# A nanobody interface with Sulfobacillus sterol carrier protein

The target is the sterol carrier protein of Sulfobacillus.

Target sequence: MNLEDILSRFVDQCNNNQRLQEMNRDWTRRIQLVADDAPVRYWIRSEAGQLTAGRGELDGVDLEVRAPLAILEGVFSGAMSPTEPYNAGDLMVRGHQDDVMRLDIITLLIWGE

Starting nanobody, numbered sequentially rather than by an antibody scheme: EVQLVESGGGLVQPGGSLTLSCAASGFTFSELFMAWYRQAPGKKRELVAGIYNESLILYMDSVKGRFTISRDNAKNSVYLQMNSLRAEDTAVYYCARHTKRFFFSDLPIASWGQGTLVTVSS

The predicted pose of the binder on its target:
Amino acid sequence: MNLEDILSRFVDQCNNNQRLQEMNRDWTRRIQLVADDAPVRYWIRSEAGQLTAGRGELDGVDLEVRAPLAILEGVFSGAMSPTEPYNAGDLMVRGHQDDVMRLDIITLLIWGE
Amino acid sequence: EVQLVESGGGLVQPGGSLTLSCAASGFTFSELFMAWYRQAPGKKRELVAGIYNESLILYMDSVKGRFTISRDNAKNSVYLQMNSLRAEDTAVYYCARHTKRFFFSDLPIASWGQGTLVTVSS
């Protein structure tokens, strides 16, 4: 399963969660995912409580998640905690801290229950 | 040392209201996700409401429209306004501080208060 398929499943899980839809209703954001070890980019968009994902590069990026492809695949499939790669410097996130906290809470609602 | 002290619980009739308060000390309050949980006898502790800031608030479905969570960072306090109370809201209510994490999948509870009992009974 490639990262594009993994992201499609992740956004489907978020879109089937009514609490996430409500929480994200006014959260309009563009998230760029960058694989450090491959010439590919992916994205997640949030708008009106719905998430979508795709391949390619976005303009006006609010958040950037950067890691080796295998780490992006593990994190977004729920198979890997992002904490260790983040502390080791293999996973990097750039963006406003309030937006990063919201991503943490999204994962709480998807994976932590 | 981290302390969370809940207050405001009590006995109330169905349809009544209560305001719960949580006073926090021993940590930097303004950048943490704070939450109210509840535990009814014989049931698992469940998330009732959580707040990071005014644009990031969540509620369990059964309390939406009836309960309001808020925080006052200057007073290091979190509040839960409970309106239109029902018998099924009877529980011990706990204030909780989640460990700050920057990313996905793991927001473990770092500390709990001692709880405050809410009883809704005619």
């Amino acid at each position: 399963m490639n990262l594009e398929d993994i992201l499609s499943r992740f956004v489907d899980q978020c879109n089937n969660n009514q609490r996430l839809q409500e929480m994200n209703r006014d959260w309009t954001r563009r998230i760029q995912l960058v694989a450090d070890d491959a010439p590919v980019r992916y994205w997640i968009r949030s708008e009106a409580g719905q998430l979508t994902a795709g391949r390619g590069e976005l303009d006006g990026v609010d958040l950037e998640v950067r890691a080796p492809l295998a780490i992006l695949e593990g994190v977004f499939s729920g198979a890997m905690s992002p904490t260790e790669p983040y502390n080791a410097g293999d996973l990097m996130v750039r963006g406003h801290q309030d937006d990063v906290m919201r991503l943490d809470i999204i994962t709480l609602l998807i994976w932590g229950e | 040392e981290v302390q969370l002290v809940e207050s405001g619980g009590g006995l109330v009739q169905p349809g009544g209201s209560l305001t719960l308060s949580c006073a926090a000390s021993g940590f930097t309050f303004s950048e943490l996700f704070m939450a109210w949980y509840r535990q009814a006898p014989g049931k698992k502790r469940e998330l009732v409401a959580g707040i990071y800031n005014e644009s990031l608030i969540l509620y369990m479905d059964s309390v939406k429209g009836r309960f309001t969570i808020s925080r006052d960072n200057a007073k290091n306090s979190v509040y839960l306004q409970m309106n239109s109370l029902r018998a099924e809201d009877t529980a011990v209510y706990y204030c909780a501080r989640h460990t700050k994490r920057f990313f996905f999948s793991d927001l473990p509870i770092a500390s709990w208060g001692q709880g405050t009992l809410v009883t809704v009974s005619s």

Every structure and binding outcome here comes from computation, not measurement.

## CDR1 and the tip of CDR3

Phe33→Leu gives a binder predicted to be looser than the starting design, which remains the current lead. The binder's Phe33, in CDR1, rests against target Ile105, and with leucine no reliable pose emerges. Leucine is still hydrophobic, so the ring's size or flat face probably matters.

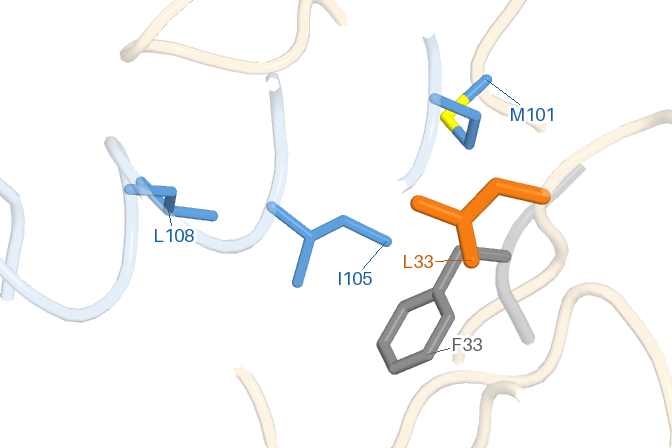
Phe33→Leu near target Met101, Ile105 and Leu108, with the old side chain gray, the new one orange and target residues blue. Dashes in these pictures mark polar contacts in a single prediction; the discussion ignores those that don't recur across predictions.

For the Phe104→Pro variant, predicted affinity improves, and it becomes the current lead. The CDR3 phenylalanine lies against target Val75, Phe76, Pro82 and Thr107, whereas proline meets target Tyr86 in a shifted pose. Binder Phe102 and Phe103 lose their backbone hydrogen bonds to target Asp104. In exchange, binder His98 reaches target Leu108, and binder Arg101 contacts target Pro82 and bonds backbone to backbone with Thr83. Proline restricts the backbone and may favor this new seating of the loop.

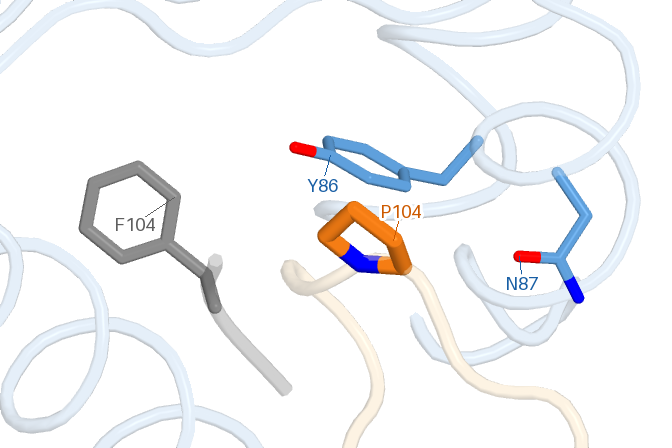
Phe104→Pro beside target Tyr86 and Asn87, with the old binder laid onto the new pose.

## CDR2 and its neighboring loops

In the Leu56→His + Lys100→Gln variant, predicted recognition of the target is far poorer than in the current lead. Leu56, in CDR2, nestles among target Met23, Arg102 and Ile105, while Lys100, in CDR3, only grazes target Thr83 and Asp104. The design has no dependable pose. A polar ring may suit leucine's greasy site badly, but the two edits cannot be separated.

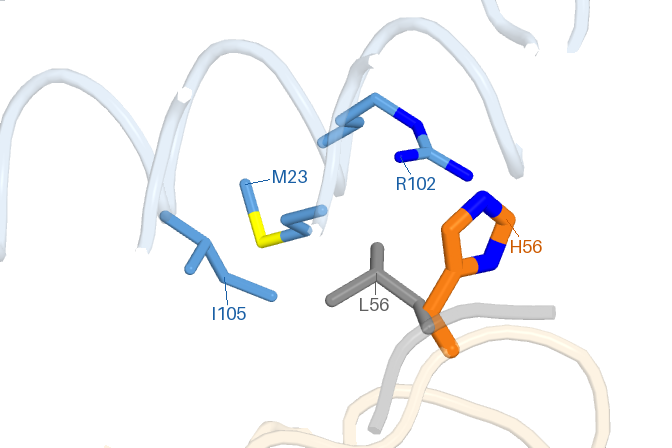
Leu56→His laid onto the earlier pose, among target Met23, Arg102 and Ile105.

If Phe33→Val + Tyr52→Phe is made, binding is expected to be much poorer. Valine removes the ring that meets target Ile105. In CDR2, phenylalanine lacks the hydroxyl of Tyr52, a residue that hydrogen-bonds to target Asp98. No convincing complex forms, perhaps because two contacts weaken at once.

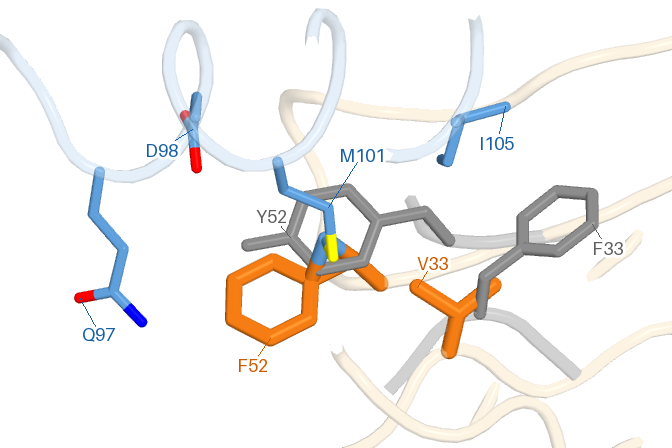
Phe33→Val + Tyr52→Phe facing target Gln97, Asp98, Met101 and Ile105.

Compared with the current lead, the binder carrying Phe33→Met + Ser105→Lys shows a loss of predicted affinity. Ser105, in CDR3, merely brushes target Asn87, and the new side chains cannot be placed with confidence. Flexible methionine may be a poor substitute for the ring against target Ile105, though lysine could also contribute.

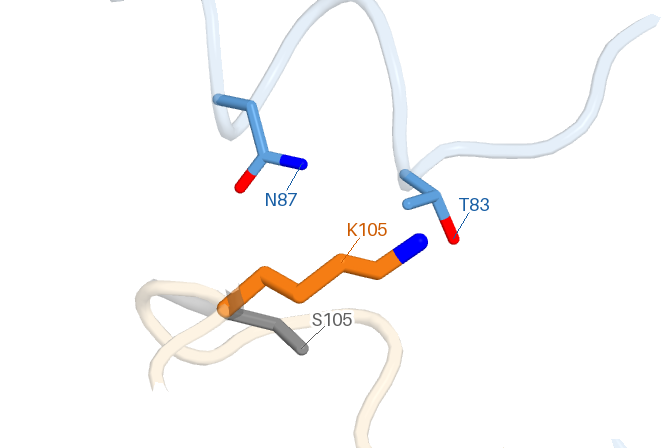
Ser105→Lys near target Thr83 and Asn87.

Where Tyr52→Phe is made alone, modelled affinity slips. The ring still lies against target Asp98 and Met101, but its hydrogen bond to Asp98 is gone. Other contacts rearrange: binder Asn53 picks up a bond to target Asp98, and binder Leu56 trades target Ile105 for Met101. These changes apparently fail to make up for the hydroxyl.

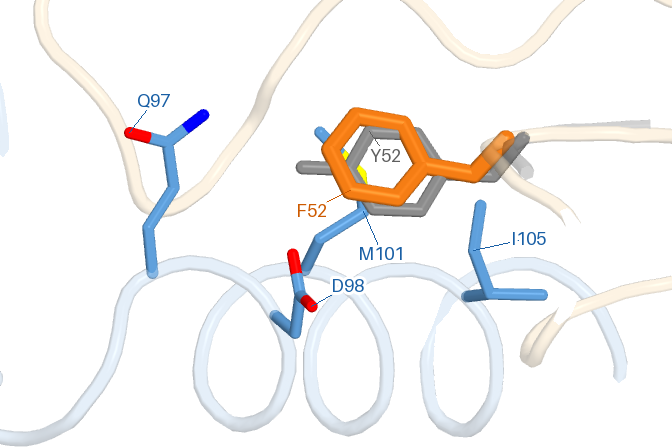
Tyr52→Phe beside target Gln97, Asp98, Met101 and Ile105.

Ser105→Gln gives a binder predicted to be on par with the current lead, and the edit is not kept. Serine's faint touch on target Asn87 gives way to no lasting contact, while the backbone of binder Phe102 gains a hydrogen bond to target Tyr86. Binder position 105 seems to contribute little with either neutral polar side chain.

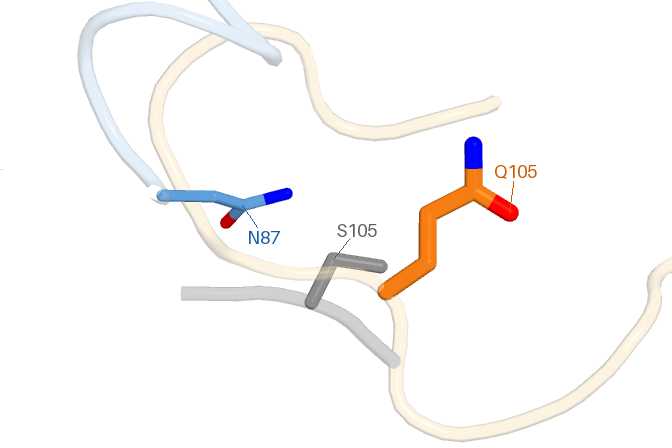
Ser105→Gln near target Asn87.

## CDR2 along the target helices

For the Leu56→Gln + Pro104→Met variant, predicted affinity declines sharply. The edits replace the leucine that meets target Met23, Arg102 and Ile105 and the proline that meets target Tyr86, leaving the pose uncertain. Added polarity in CDR2, a more flexible CDR3, or both could be responsible.

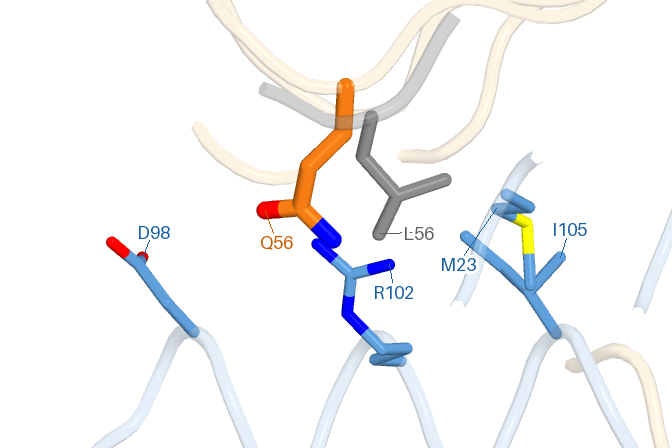
Leu56→Gln laid onto the earlier pose, near target Met23, Asp98, Arg102 and Ile105.

In the Leu56→Trp variant, computed recognition is far poorer than in the current lead. This design isolates the position, and it too lacks a trustworthy pose. Hydrophobicity alone appears insufficient, since the space among target Met23, Arg102 and Ile105 probably fits leucine but not a bulky indole.

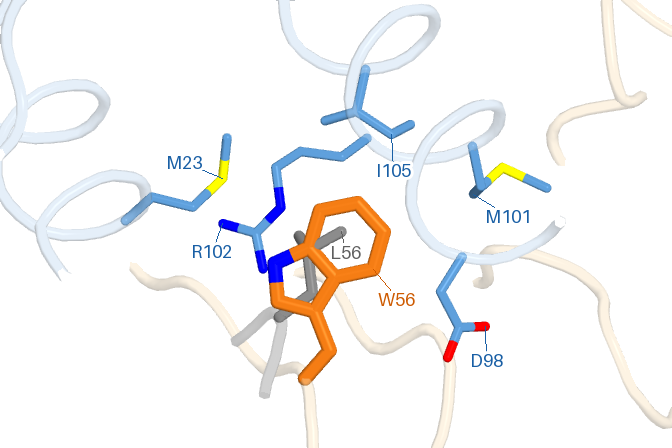
Leu56→Trp among target Met23, Met101, Arg102 and Ile105.

If Ser55→Thr + Leu56→Asp is made, binding is expected to be much poorer. Binder Ser55 has a backbone hydrogen bond with target Arg102, and neither edited residue can be reliably located afterward. Aspartate might seem a partner for that arginine, but burying a charge beside target Met23 and Ile105 is probably costly. Threonine's share in the loss is unknown.

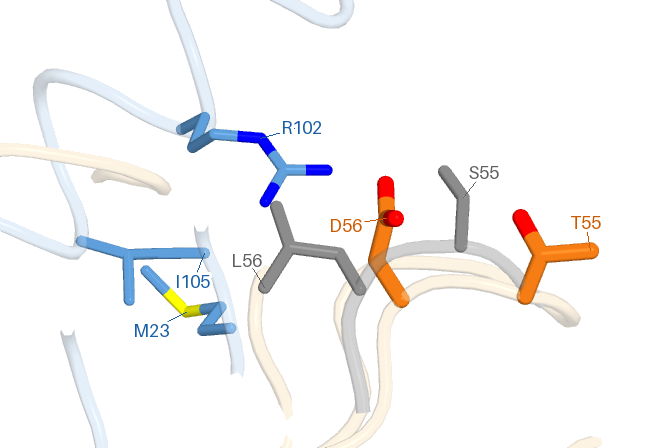
Ser55→Thr + Leu56→Asp laid onto the earlier pose, near target Met23, Arg102 and Ile105.

Compared with the current lead, the binder carrying Leu58→Asp + Thr99→Ala shows a gain in predicted affinity, and both edits are carried forward. Leu58, in CDR2, only skims target Met23, Ile105 and Leu109. Aspartate lies against target Arg19 and Leu109 and forms a salt bridge with the arginine, which also gains a hydrogen bond to the backbone of binder framework residue Leu47. In CDR3, alanine gives up threonine's marginal contact with target Asp104. The charge pair is the likelier cause, although neither edit is tested alone.

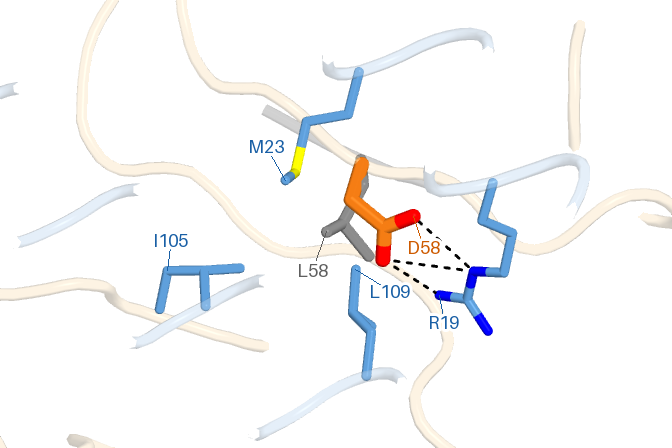
Leu58→Asp near target Arg19, Met23, Ile105 and Leu109.

## The loops around target Asp98, Asp104 and Glu113

For the Ile109→Tyr variant, predicted affinity improves, making it the current lead. This CDR3 isoleucine scarcely reaches target Glu113, and tyrosine holds no steady contact in this design. The contacts do not explain the gain.

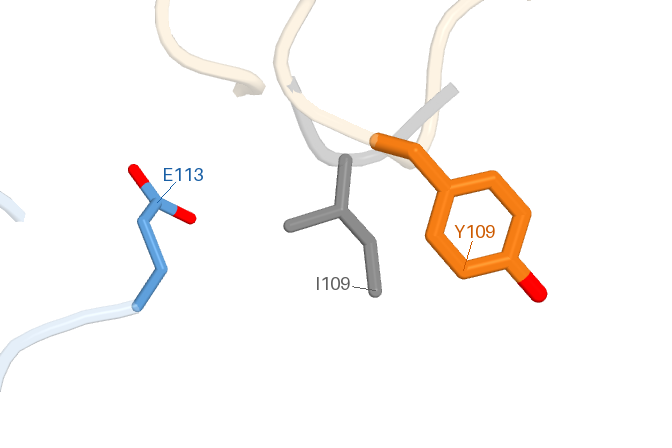
Ile109→Tyr near target Glu113.

In the Asn53→Phe variant, predicted recognition is far poorer than in the current lead. Asn53, in CDR2, makes only glancing contact with target Asp98, yet its replacement leaves no credible pose. A large nonpolar ring may crowd the carboxylate or distort the loop, so a light contact need not mean spare room.

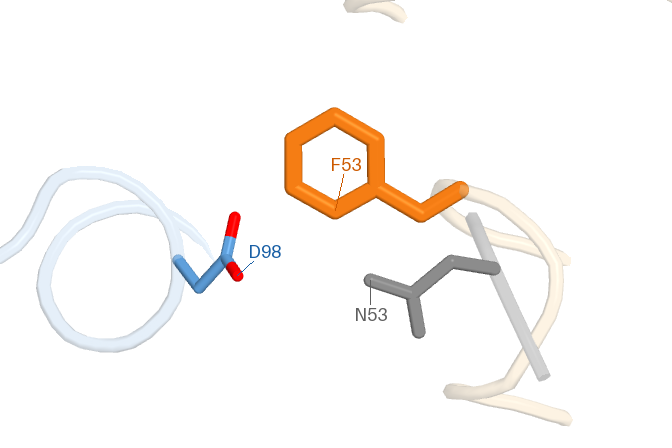
Asn53→Phe beside target Asp98.

If Lys100→Asn is made, binding is expected to be better, and the edit joins the current lead. Lysine lies against target Met101, and the shorter asparagine keeps that contact while adding Asp104. Binder Arg101 and Tyr109 both gain hydrogen bonds to target Asp104, the arginine to its backbone, although binder His98 loses one to target Glu113. The benefit may come from CDR3 settling more closely around the aspartate.

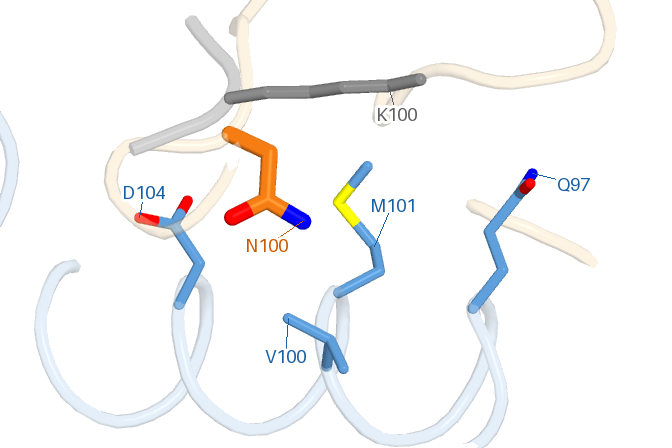
Lys100→Asn among target Gln97, Val100, Met101 and Asp104.

Compared with the current lead, the binder carrying Tyr109→Lys shows a loss of predicted affinity. Tyrosine by now hydrogen-bonds to target Asp104 and rests against both it and Glu113. Lysine engages neither steadily despite its complementary charge, and binder Lys64 loses its packing against target Glu22. A rigid ring probably presents a hydrogen-bond donor here better than a flexible chain does.

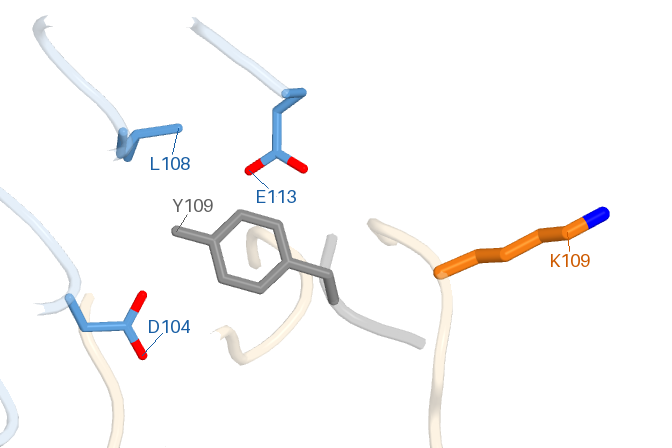
Tyr109→Lys near target Asp104, Leu108 and Glu113.

Where Tyr59→Glu + Arg101→Ser is made, modelled affinity falls steeply. In the current lead, binder Arg101 touches target Pro82, forms a salt bridge with Asp104, and hydrogen-bonds to Thr83, Thr107 and the backbones of Asp104 and Gly112. Serine retains only a backbone bond to target Asp104, and binder Asn100 and Tyr109 lose their hold on that residue. In CDR2, glutamate forfeits tyrosine's backbone bond to target Arg19. The dismantled arginine network plausibly dominates, though both edits may contribute.

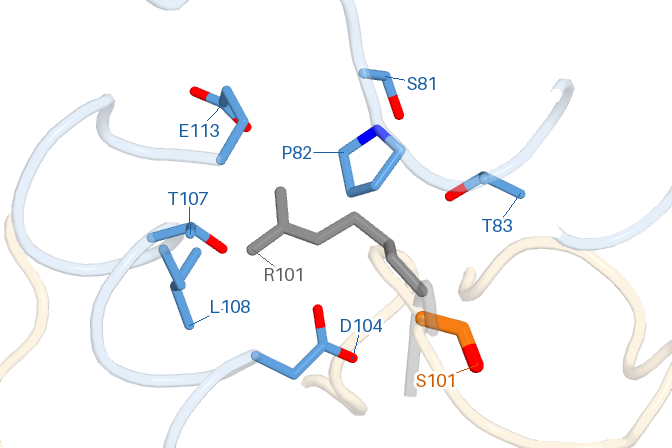
Arg101→Ser among target Pro82, Thr83, Asp104 and Thr107.

Leu32→Asn + Ala110→Ser gives a binder predicted to be tighter than the current lead, and both edits are kept. CDR1 position 32 hardly touches target Met101 with either side chain. In CDR3, serine turns alanine's slight contact with target Glu113 into a hydrogen bond. Among other adjustments, binder Asn53 bonds to target Asp98, and binder Asn100 exchanges target Asp104 for Val100. The new hydroxyl is a reasonable explanation, but its effect is not isolated.

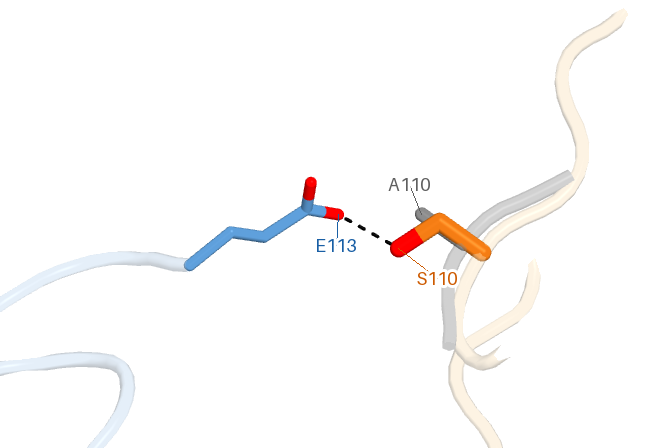
Ala110→Ser beside target Glu113.

For the Phe102→Leu + Tyr109→Ile variant, predicted affinity declines, and the current lead stands. Phe102, in CDR3, fills a site lined by target Val75, Pro82, Val93, Leu103, Asp104 and Thr107, whereas leucine meets only Gln97. Isoleucine loses tyrosine's contacts with target Asp104 and Glu113, and binder Leu56 parts from target Ile105. Either ring, or both, may be needed to seat CDR3.

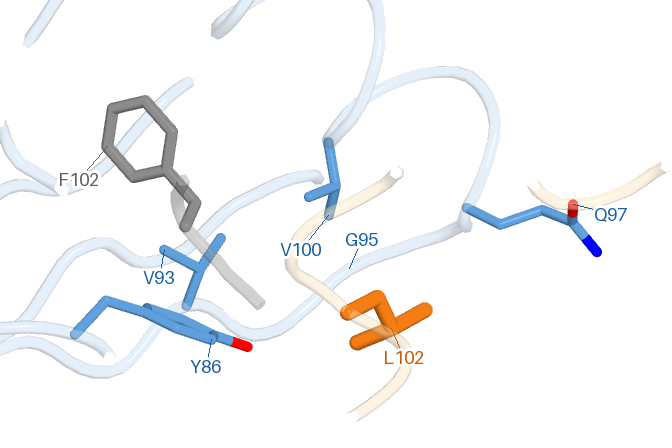
Phe102→Leu near target Tyr86, Val93, Gln97 and Val100, with the old binder laid onto the new pose.

## The interface as a whole

The best design carries Leu32→Asn + Leu58→Asp + Thr99→Ala + Lys100→Asn + Phe104→Pro + Ile109→Tyr + Ala110→Ser. It has a confidently modelled interface and is predicted to bind far better than the start.

Its sequence: EVQLVESGGGLVQPGGSLTLSCAASGFTFSENFMAWYRQAPGKKRELVAGIYNESLIDYMDSVKGRFTISRDNAKNSVYLQMNSLRAEDTAVYYCARHANRFFPSDLPYSSWGQGTLVTVSS

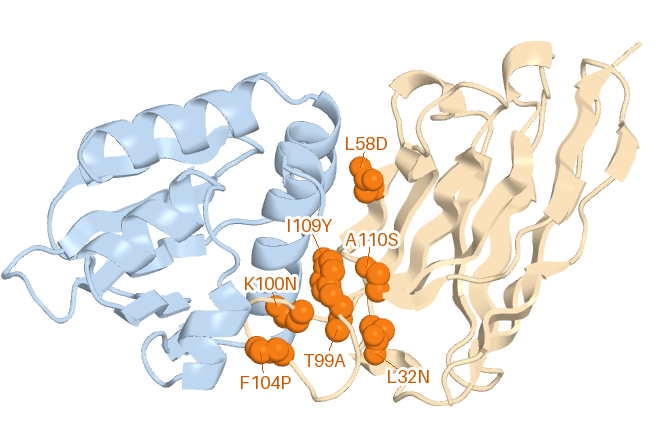
The final complex, with the target pale blue, the binder pale orange and the side chains that differ from the start as orange spheres.

The predictions favor closely fitted hydrophobic side chains against the target's helices, with binder Phe33 on target Ile105 and binder Leu56 among target Met23, Met101, Arg102 and Ile105. Around these they favor matched polar partners: binder Tyr52 and Asn53 for target Asp98, and probably an acid at binder position 58 for target Arg19.

In CDR3, they favor proline at 104 against target Tyr86 and asparagine over lysine at 100. Binder Tyr109 supplies a ring and a hydrogen bond to target Asp104. Paired edits also point, less certainly, to binder Arg101 at that same aspartate, an aromatic ring at 102 in the largely nonpolar site, and a small hydroxyl at 110 for target Glu113.

The predictions disfavor nonaromatic replacements at binder position 33, a bulky ring at 53 or 56, loss of the hydroxyl at 52 and, judging from paired edits, polar residues at 56. An opposite charge nearby is not enough, as lysine at 109 shows: a charged side chain appears useful only where it can hold its partner without displacing a better contact.